Student: The site centres on a phenylalanine in a loop between helices. The target is a universally conserved protein from the TACK group: MEKRLRLPPRIKVLEALSAIADGRVRREGDHYVIVSSDGSRSYTVYLDEAKGLVYSNDNGTVYRGYVGYPIMAVLMMLGLLSFSKELSEGLRGIPWRELNEKYKNYSMVMDIIRRRIGEDKWPLYEKFIDEVLGELRKLNLRLMDKK

The starting nanobody is: QVQLQESGGGLVQAGGSLRLSCAASGGTSSIAAMAWFRQAPGKAREFAAGILILGGLTDYEDSVKGRFTISRDNAKNTMYLQMNSLKPEDTAVYYCAAALYVRASSPWREENFDYWGKGTQVTVSS

The two are predicted to dock like this:
């Protein structure tokens, strides 16, 4: 039986928006390729929408068992998760790998992003994150067996 | 700040074809979805066809599936609706609409669209 993926940390929803805004997501035939924020890594995503099965080789999905940001970015591209182009533009050019390596603390990185976005817009991002997490719960995605 | 202008409407005999255009200008970089809605005389305005800008996914009202094709030219910021095999019941004012936000559970609800064109009349005679 395919393993059910857990909901991601909240910040990963923002990383998905950022990947789209940066133009780091592309379709390649029957799968998608997502390039990391510093260009050093690439991730492959396969989706079987009818069966609710997904594959990704990002660390969150592989080692932590949650829906990684590459998966969420693909789901947004396909209209299976909500998407705001305006909110995504506010997250362009964020050096996620550098920030995550430096602070090793999602709350600290989230505070940096909140200050960049500003108090007037931040509630919109919070509401968007809540909406996406609710949608992910209903999708009930399971990890595709690629062995 | 987005402005939408429809064109291509007119009078056509049943079985004929028309191509509608919607030119978008202003803050078009914020658009996440575009759609055609239509309003027949004495009826509410209803969704006909839509396109997600991000992935290009299209969707259609059941009564137009297979007859209507929505498309977009990103370079020209223009959306098109190719309408084939037209029927008298397709007679309506057709409106171009744009949304800044895609809601996955209900992407084509009228209330989710932020900008609207003035509409173009399509009349299909029997």
């Amino acid at each position: 039986m395919e393993k059910r993926l857990r909901l991601p940390p909240r910040i990963k929803v923002l990383e998905a928006l950022s990947a789209i805004a940066d133009g780091r997501v592309r379709r390649e035939g029957d799968h998608y390729v997502i390039v990391s924020s510093d260009g050093s890594r690439s991730y492959t995503v396969y989706l079987d929408e009818a069966k609710g099965l997904v594959y990704s080789n990002d660390n969150g999905t592989v080692y932590r068992g949650y829906v990684g940001y590459p998966i969420m970015a693909v789901l947004m591209m396909l209209g299976l998760l909500s998407f705001s182009k305006e909110l995504s533009e506010g997250l362009r050019g964020i050096p996620w790998r550098e920030l995550n390596e430096k602070y090793k603390n999602y709350s600290m990185v989230m505070d940096i992003i909140r200050r960049r976005i500003g108090e007037d817009k931040w509630p919109l991002y919070e509401k968007f994150i809540d909406e996406v997490l609710g949608e992910l719960r209903k999708l009930n995605l399971r990890l595709m067996d690629k062995k | 700040q987005v402005q939408l202008q429809e064109s291509g409407g007119g009078l056509v005999q049943a079985g004929g074809s028309l191509r509608l255009s919607c030119a978008a200008s202003g803050g078009t970089s914020s658009i996440a979805a575009m759609a055609w809605f239509r309003q027949a005389p004495g009826k509410a305005r209803e969704f006909a066809a839509g396109i997600l800008i991000l992935g290009g996914l299209t969707d259609y009202e059941d009564s137009v599936k297979g007859r209507f094709t929505i498309s977009r030219d990103n370079a020209k910021n223009t959306m098109y609706l190719q309408m084939n095999s037209l029927k008298p019941e397709d007679t309506a004012v057709y409106y171009c609409a744009a949304a800044l936000y895609v809601r996955a559970s209900s992407p084509w609800r009228e209330e989710n669209f932020d900008y609207w064109g003035k509409g173009t009349q399509v009349t299909v005679s029997s």

Tutor: Structures and binding outcomes here are all model predictions, untested by experiment. Numbering is sequential along each chain. Substitutions are in the binder, and the residues they touch are the target's.

Student: In CDR3, Leu100 grazes Phe83, Ser84 and Lys85, while Tyr101 lies against Ser82, Ser84, Phe128 and Glu131. Is Leu100→Ile + Tyr101→Gln a help or a hindrance?

Tutor: A predicted hindrance. Ile100 makes little contact. Gln101 keeps tyrosine's hydrogen bond to Glu131 but leaves Phe128, suggesting the ring matters.

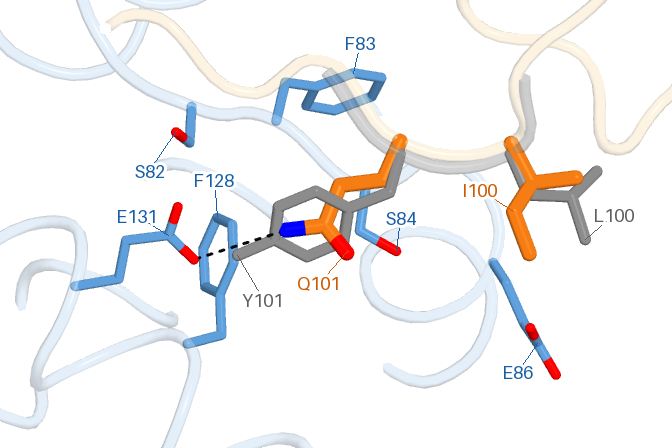
Leu100→Ile + Tyr101→Gln near Ser84, Phe128 and Glu131, with old side chains gray, new ones orange and target residues blue. These views use one predicted model apiece and draw its polar contacts as dashes; the description keeps to bonds found in a majority of the models.

Student: CDR2's Leu52 brushes Leu78 and Gly79. Does Leu52→Ile + Tyr101→Gln bind tighter or looser?

Tutor: Looser, as modelled. Ile52 remains peripheral and Gln101 packs only on Ser84. The shared loss of tyrosine is the likely cause.

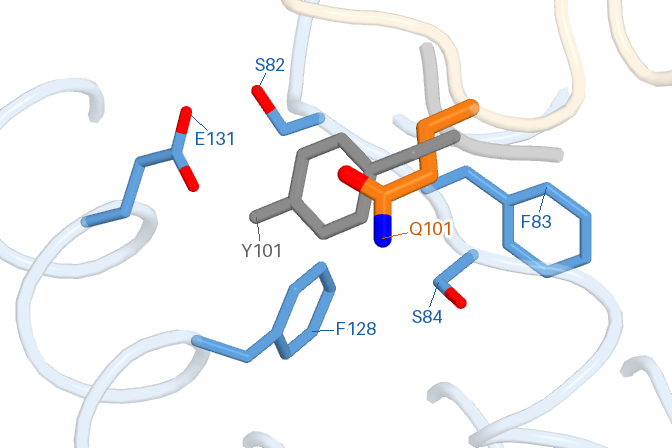
Tyr101→Gln near Ser84, Phe128 and Glu131.

Student: Ala104 rests on Leu80 and Leu81, its backbone bonded to Ser82. What is expected of Tyr101→Arg + Ala104→Tyr?

Tutor: Binding is predicted to be much impaired. No reliable pose emerges, so contacts cannot explain it.

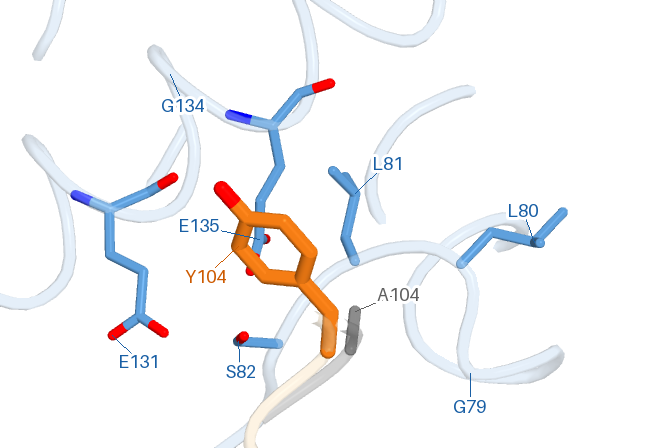
Ala104→Tyr overlaid on the earlier pose, near Leu80, Leu81 and Ser82.

Student: At two of those positions, would Leu100→Lys + Ala104→Arg help engagement?

Tutor: No, it is expected to hinder it greatly. Lys100 gains a salt bridge to Glu86, and Arg104 reaches Glu135 and Leu80's backbone. Burying a bulky, charged group at 104 may cost more than these contacts repay.

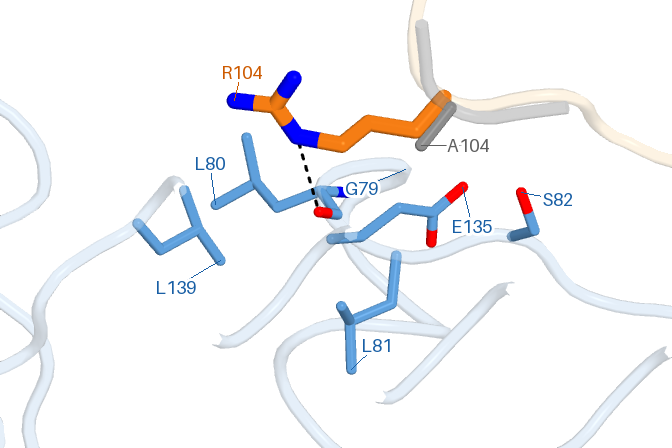
Ala104→Arg near Leu80, Leu81 and Glu135.

Student: Gly55 in CDR2 skims Met77. Does Gly55→Ser + Leu100→Asp make the binder less sticky?

Tutor: No, it is predicted to be stickier, and becomes the current lead. Ser55 hydrogen-bonds to Met77's backbone. Asp100 bonds to Ser84 and the backbones of Lys85 and Glu86, despite Glu86's like charge. Either substitution could be responsible.

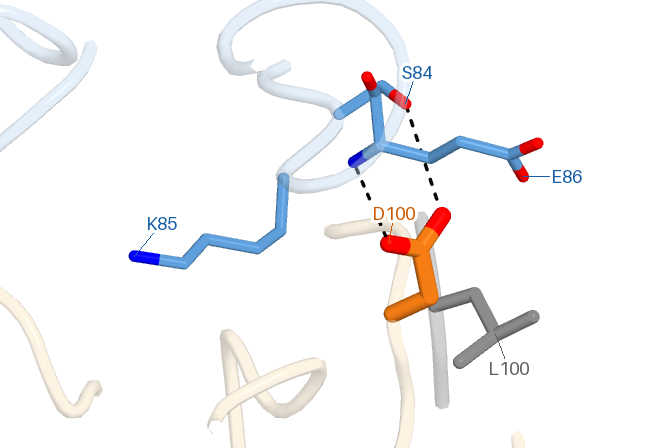
Leu100→Asp near Ser84, Lys85 and Glu86.

Student: In CDR2, Leu54 sits on Ile20, Met77 and Phe83, and Leu57 on Leu78. Could Leu54→Glu + Leu57→Val boost binding?

Tutor: No, predicted binding stays about level, so the lead stands. Glu54 keeps the packing and adds a salt bridge to Lys85. That may be offset by Val57 withdrawing from Leu78 and Asp100 losing two hydrogen bonds.

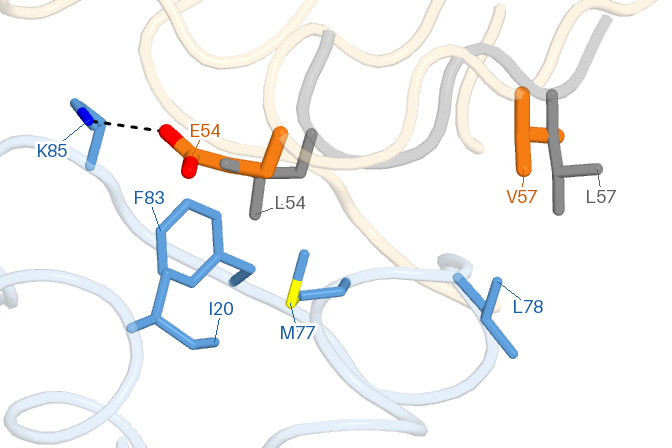
Leu54→Glu + Leu57→Val near Ile20, Leu78, Phe83 and Lys85.

Student: CDR1's Ser30 hardly reaches Lys85, and Asp100 bonds along Ser84 to Glu86. Your verdict on Ser30→Glu + Asp100→Trp?

Tutor: A large hindrance, by prediction. Trp100 gives up those bonds without packing well, and Glu30 may be repelled by Glu86.

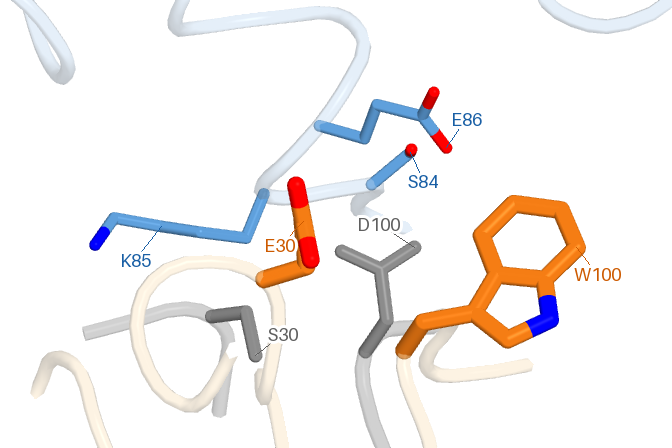
Ser30→Glu + Asp100→Trp near Ser84, Lys85 and Glu86.

Student: At the same positions, is Ser30→Leu + Asp100→Leu tighter or looser than the current lead?

Tutor: Predicted tighter, and it takes over as lead. Leu30 packs against Glu86, while the restored Leu100 makes only glancing contact. Aspartate's bonds appear dispensable; the new packing or relief of charge repulsion could explain the gain.

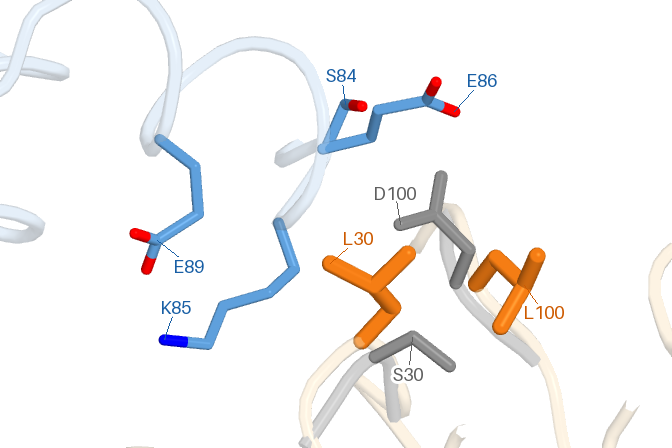
Ser30→Leu + Asp100→Leu near Lys85, Glu86 and Glu89.

Student: Leu52 now leans on Leu78, and Leu54 still covers Ile20, Met77 and Phe83. What is the outlook for Leu52→Val + Leu54→Tyr?

Tutor: Binding is predicted to be far weaker, with no dependable pose. Tyrosine may be too large for that patch, though valine could share the blame.

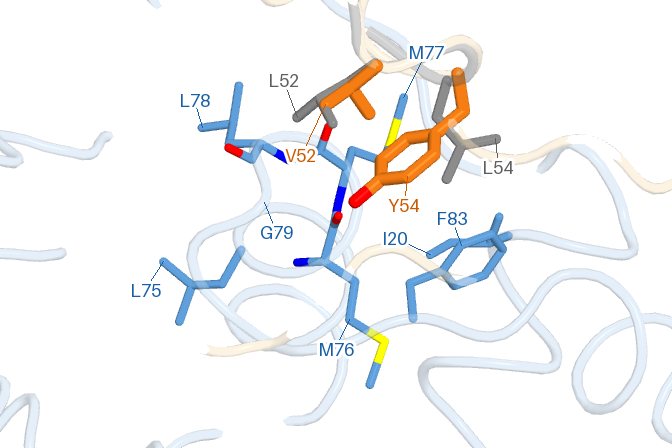
Leu52→Val + Leu54→Tyr overlaid on the earlier pose, near Ile20, Met77, Leu78 and Phe83.

Student: CDR1's Ser29 just brushes Lys85, and Leu57 meets Leu78. Would you expect Ser29→Val + Leu57→Ile to help?

Tutor: No, it is expected to hinder engagement. Val29 only grazes Lys85 and Glu89, and Ile57 still packs on Leu78. The contacts offer no clear reason.

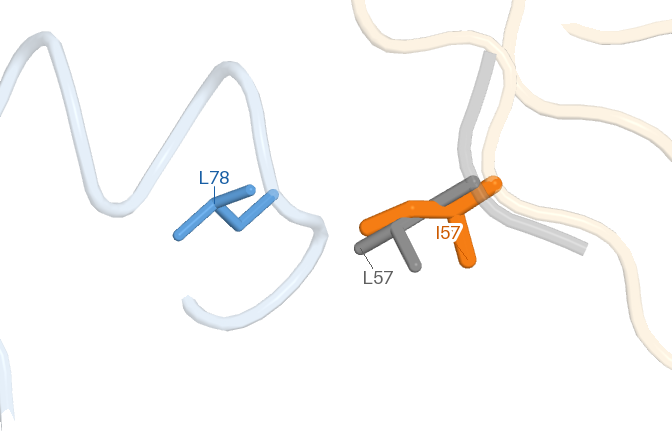
Leu57→Ile beside Leu78.

Student: Arg103 forms a salt bridge with Glu131, next to Ala104 on Leu80 and Leu81. Is Arg103→Ser + Ala104→Pro less sticky?

Tutor: Yes, much less in the model. The salt bridge goes, as do the backbone bonds from Val102 and position 104 to Ser82. Proline has no amide hydrogen to donate, which probably disrupts this pairing.

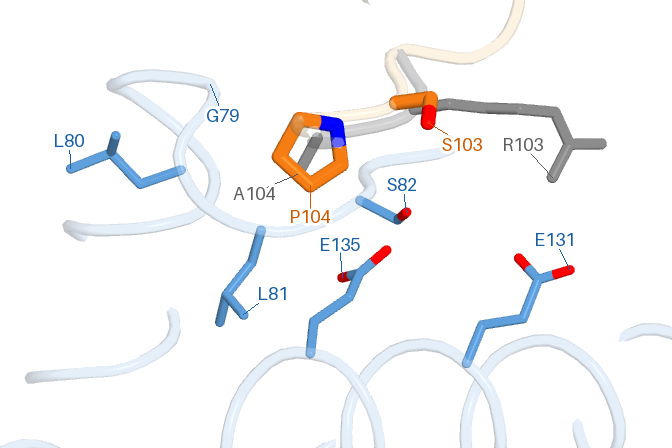
Arg103→Ser + Ala104→Pro near Leu80, Ser82 and Glu131.

Student: Could Leu57→Glu + Ala104→Arg, over Leu78 and the Leu80–Leu81 pair respectively, strengthen binding?

Tutor: No, computed binding falls sharply. Glu57 puts a charge against hydrophobic Leu78, and Arg104 again reaches Glu135. Both Arg104 mutants fare badly, which casts suspicion on that residue.

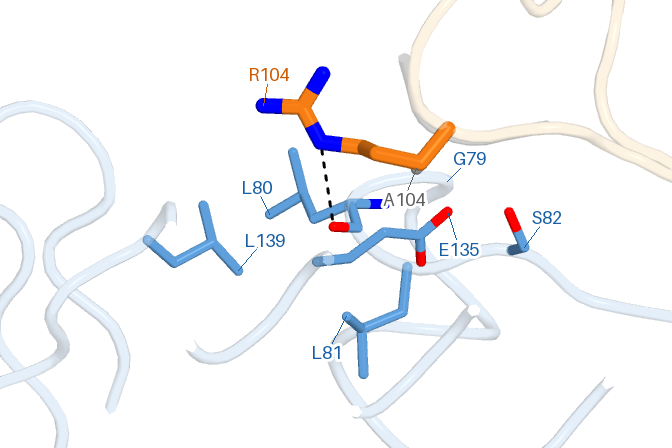
Ala104→Arg near Leu80, Ser82 and Glu135.

Student: Ser55 bonds to Met77's backbone, and Tyr101 spans Ser84, Phe128 and Glu131. Does Ser55→Phe + Tyr101→Ser help or hinder?

Tutor: It is predicted to hinder badly. Phe55 trades its hydrogen bond for packing on Tyr32, Met77 and Leu78. Ser101 retains only Ser84, apparently too short to replace the ring.

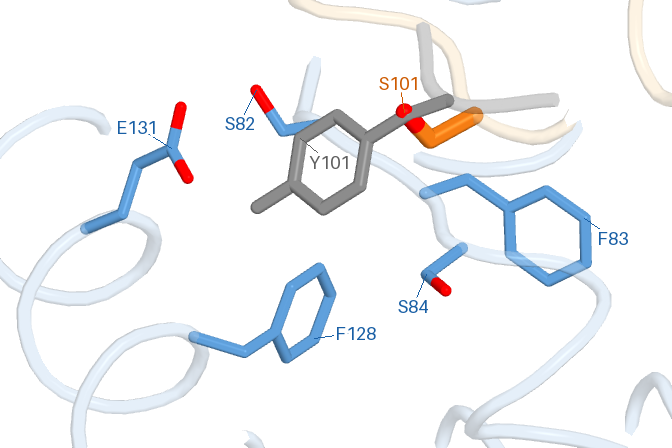
Tyr101→Ser near Ser84, Phe128 and Glu131.

Student: Leu30 lies against Glu86, and Leu54 on the Phe83 patch. Is Leu30→Phe + Leu54→Asp tighter or looser?

Tutor: Far looser by prediction, without a trustworthy pose. Perhaps aspartate, shorter than the tolerated glutamate, holds its charge against the hydrophobic patch, but Phe30 could also be at fault.

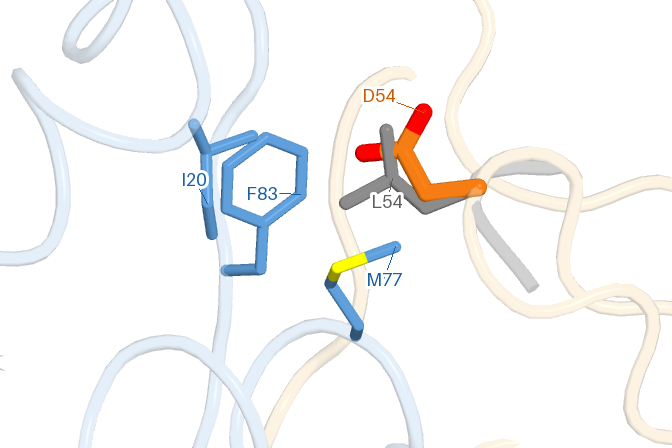
Leu54→Asp overlaid on the earlier pose, near Ile20, Met77 and Phe83.

Student: Neither Gly56 in CDR2 nor Pro107 in CDR3 touches the target consistently. What do you expect from Gly56→Asp + Pro107→Arg?

Tutor: Binding is predicted to improve, making this the current lead. Arg107 packs against Gly79 and hydrogen-bonds to its backbone, while Asp56 makes no lasting contact. Arginine's reach is the plausible explanation, though it is not isolated.

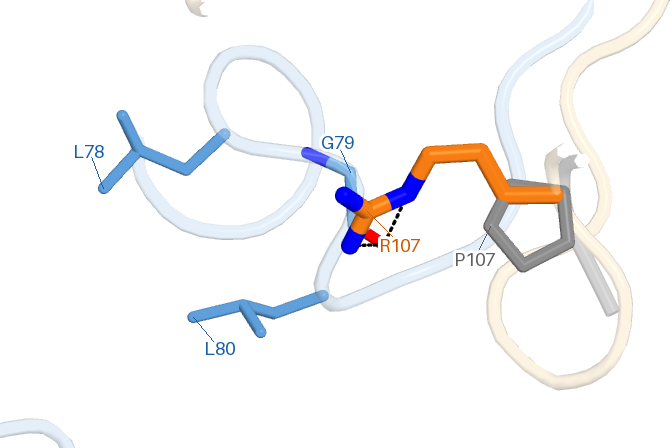
Pro107→Arg near Leu78, Gly79 and Leu80.

Student: Back at the Phe83 patch and the Leu80–Leu81 pair, would Leu54→Ile + Ala104→Val help?

Tutor: No, it is expected to weaken engagement. Both keep their partners and Val104 adds Glu135, but Leu30 slips off Lys85 and Leu52 off Leu78. Branching near the backbone may shift the fit.

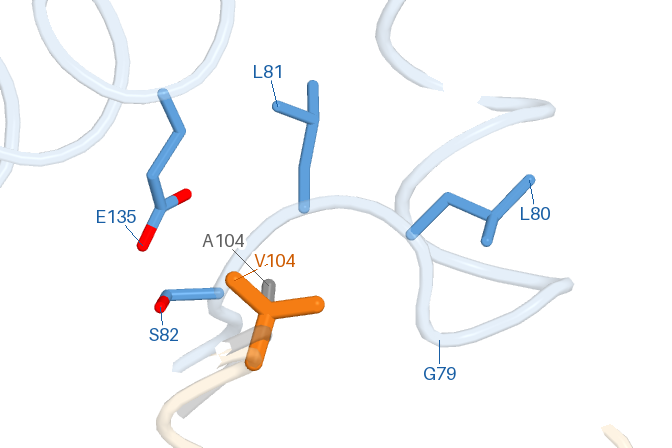
Ala104→Val near Leu80, Leu81 and Glu135.

Student: CDR1's Ile31 has no stable contact, and Ser55 holds Met77's backbone. Does Ile31→Thr + Ser55→Arg lose stickiness?

Tutor: Yes, the predicted loss is large. Thr31 scarcely meets Lys85. Arg55 forfeits the hydrogen bond and packs against Tyr32, Met77 and Arg27, whose like charge probably repels it.

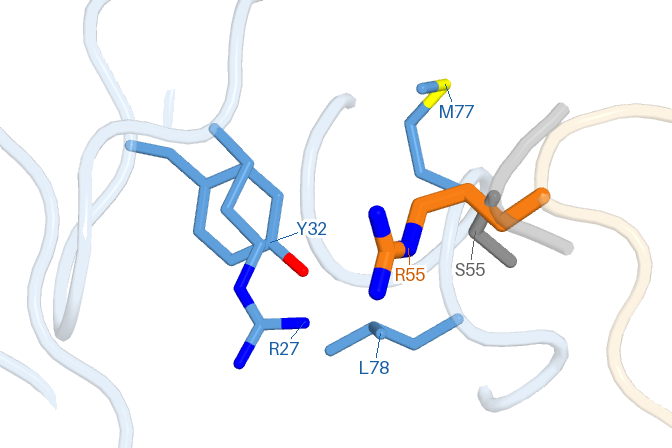
Ser55→Arg near Arg27, Tyr32 and Met77.

Student: Which design is best overall?

Tutor: The one carrying Ser30→Leu + Gly55→Ser + Gly56→Asp + Pro107→Arg, predicted to bind far better than the start, with a confidently modelled interface: QVQLQESGGGLVQAGGSLRLSCAASGGTSLIAAMAWFRQAPGKAREFAAGILILSDLTDYEDSVKGRFTISRDNAKNTMYLQMNSLKPEDTAVYYCAAALYVRASSRWREENFDYWGKGTQVTVSS

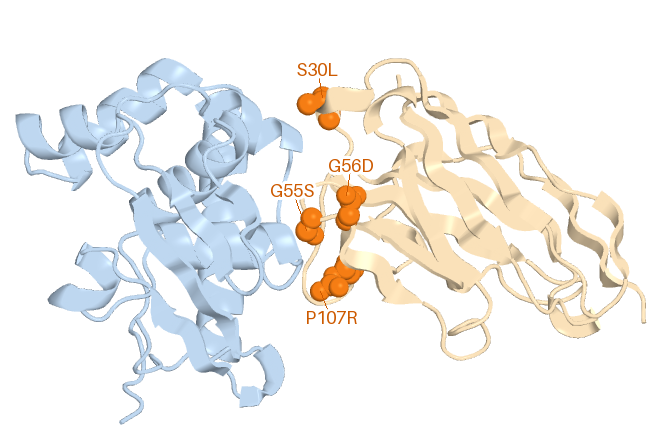
The final complex, target pale blue and binder pale orange, with substituted side chains as orange spheres.

Student: So what does this target want from a binder?

Tutor: The predictions favor a CDR3 that pairs with the target's loop, through backbone bonds from Val102 and Ala104 to Ser82 and from Val102 to Phe83. They favor tyrosine at 101 against Phe128 and Glu131, arginine at 103 for the Glu131 salt bridge, small alanine at 104, and arginine at 107 reaching Gly79.

Around that core, they favor binder leucines at 54 over Ile20, Met77 and Phe83, at 52 and 57 on Leu78, and at 30 against Lys85 and Glu86. Position 55 suits a small hydrogen-bond donor for Met77's backbone, while 100 accepts leucine or aspartate.

They argue against bulk or proline at 104, losing the ring at 101, and large residues at 55, especially a positive one near Arg27. Since substitutions come in pairs, each preference is an inference, and extra contacts alone do not guarantee better predicted binding.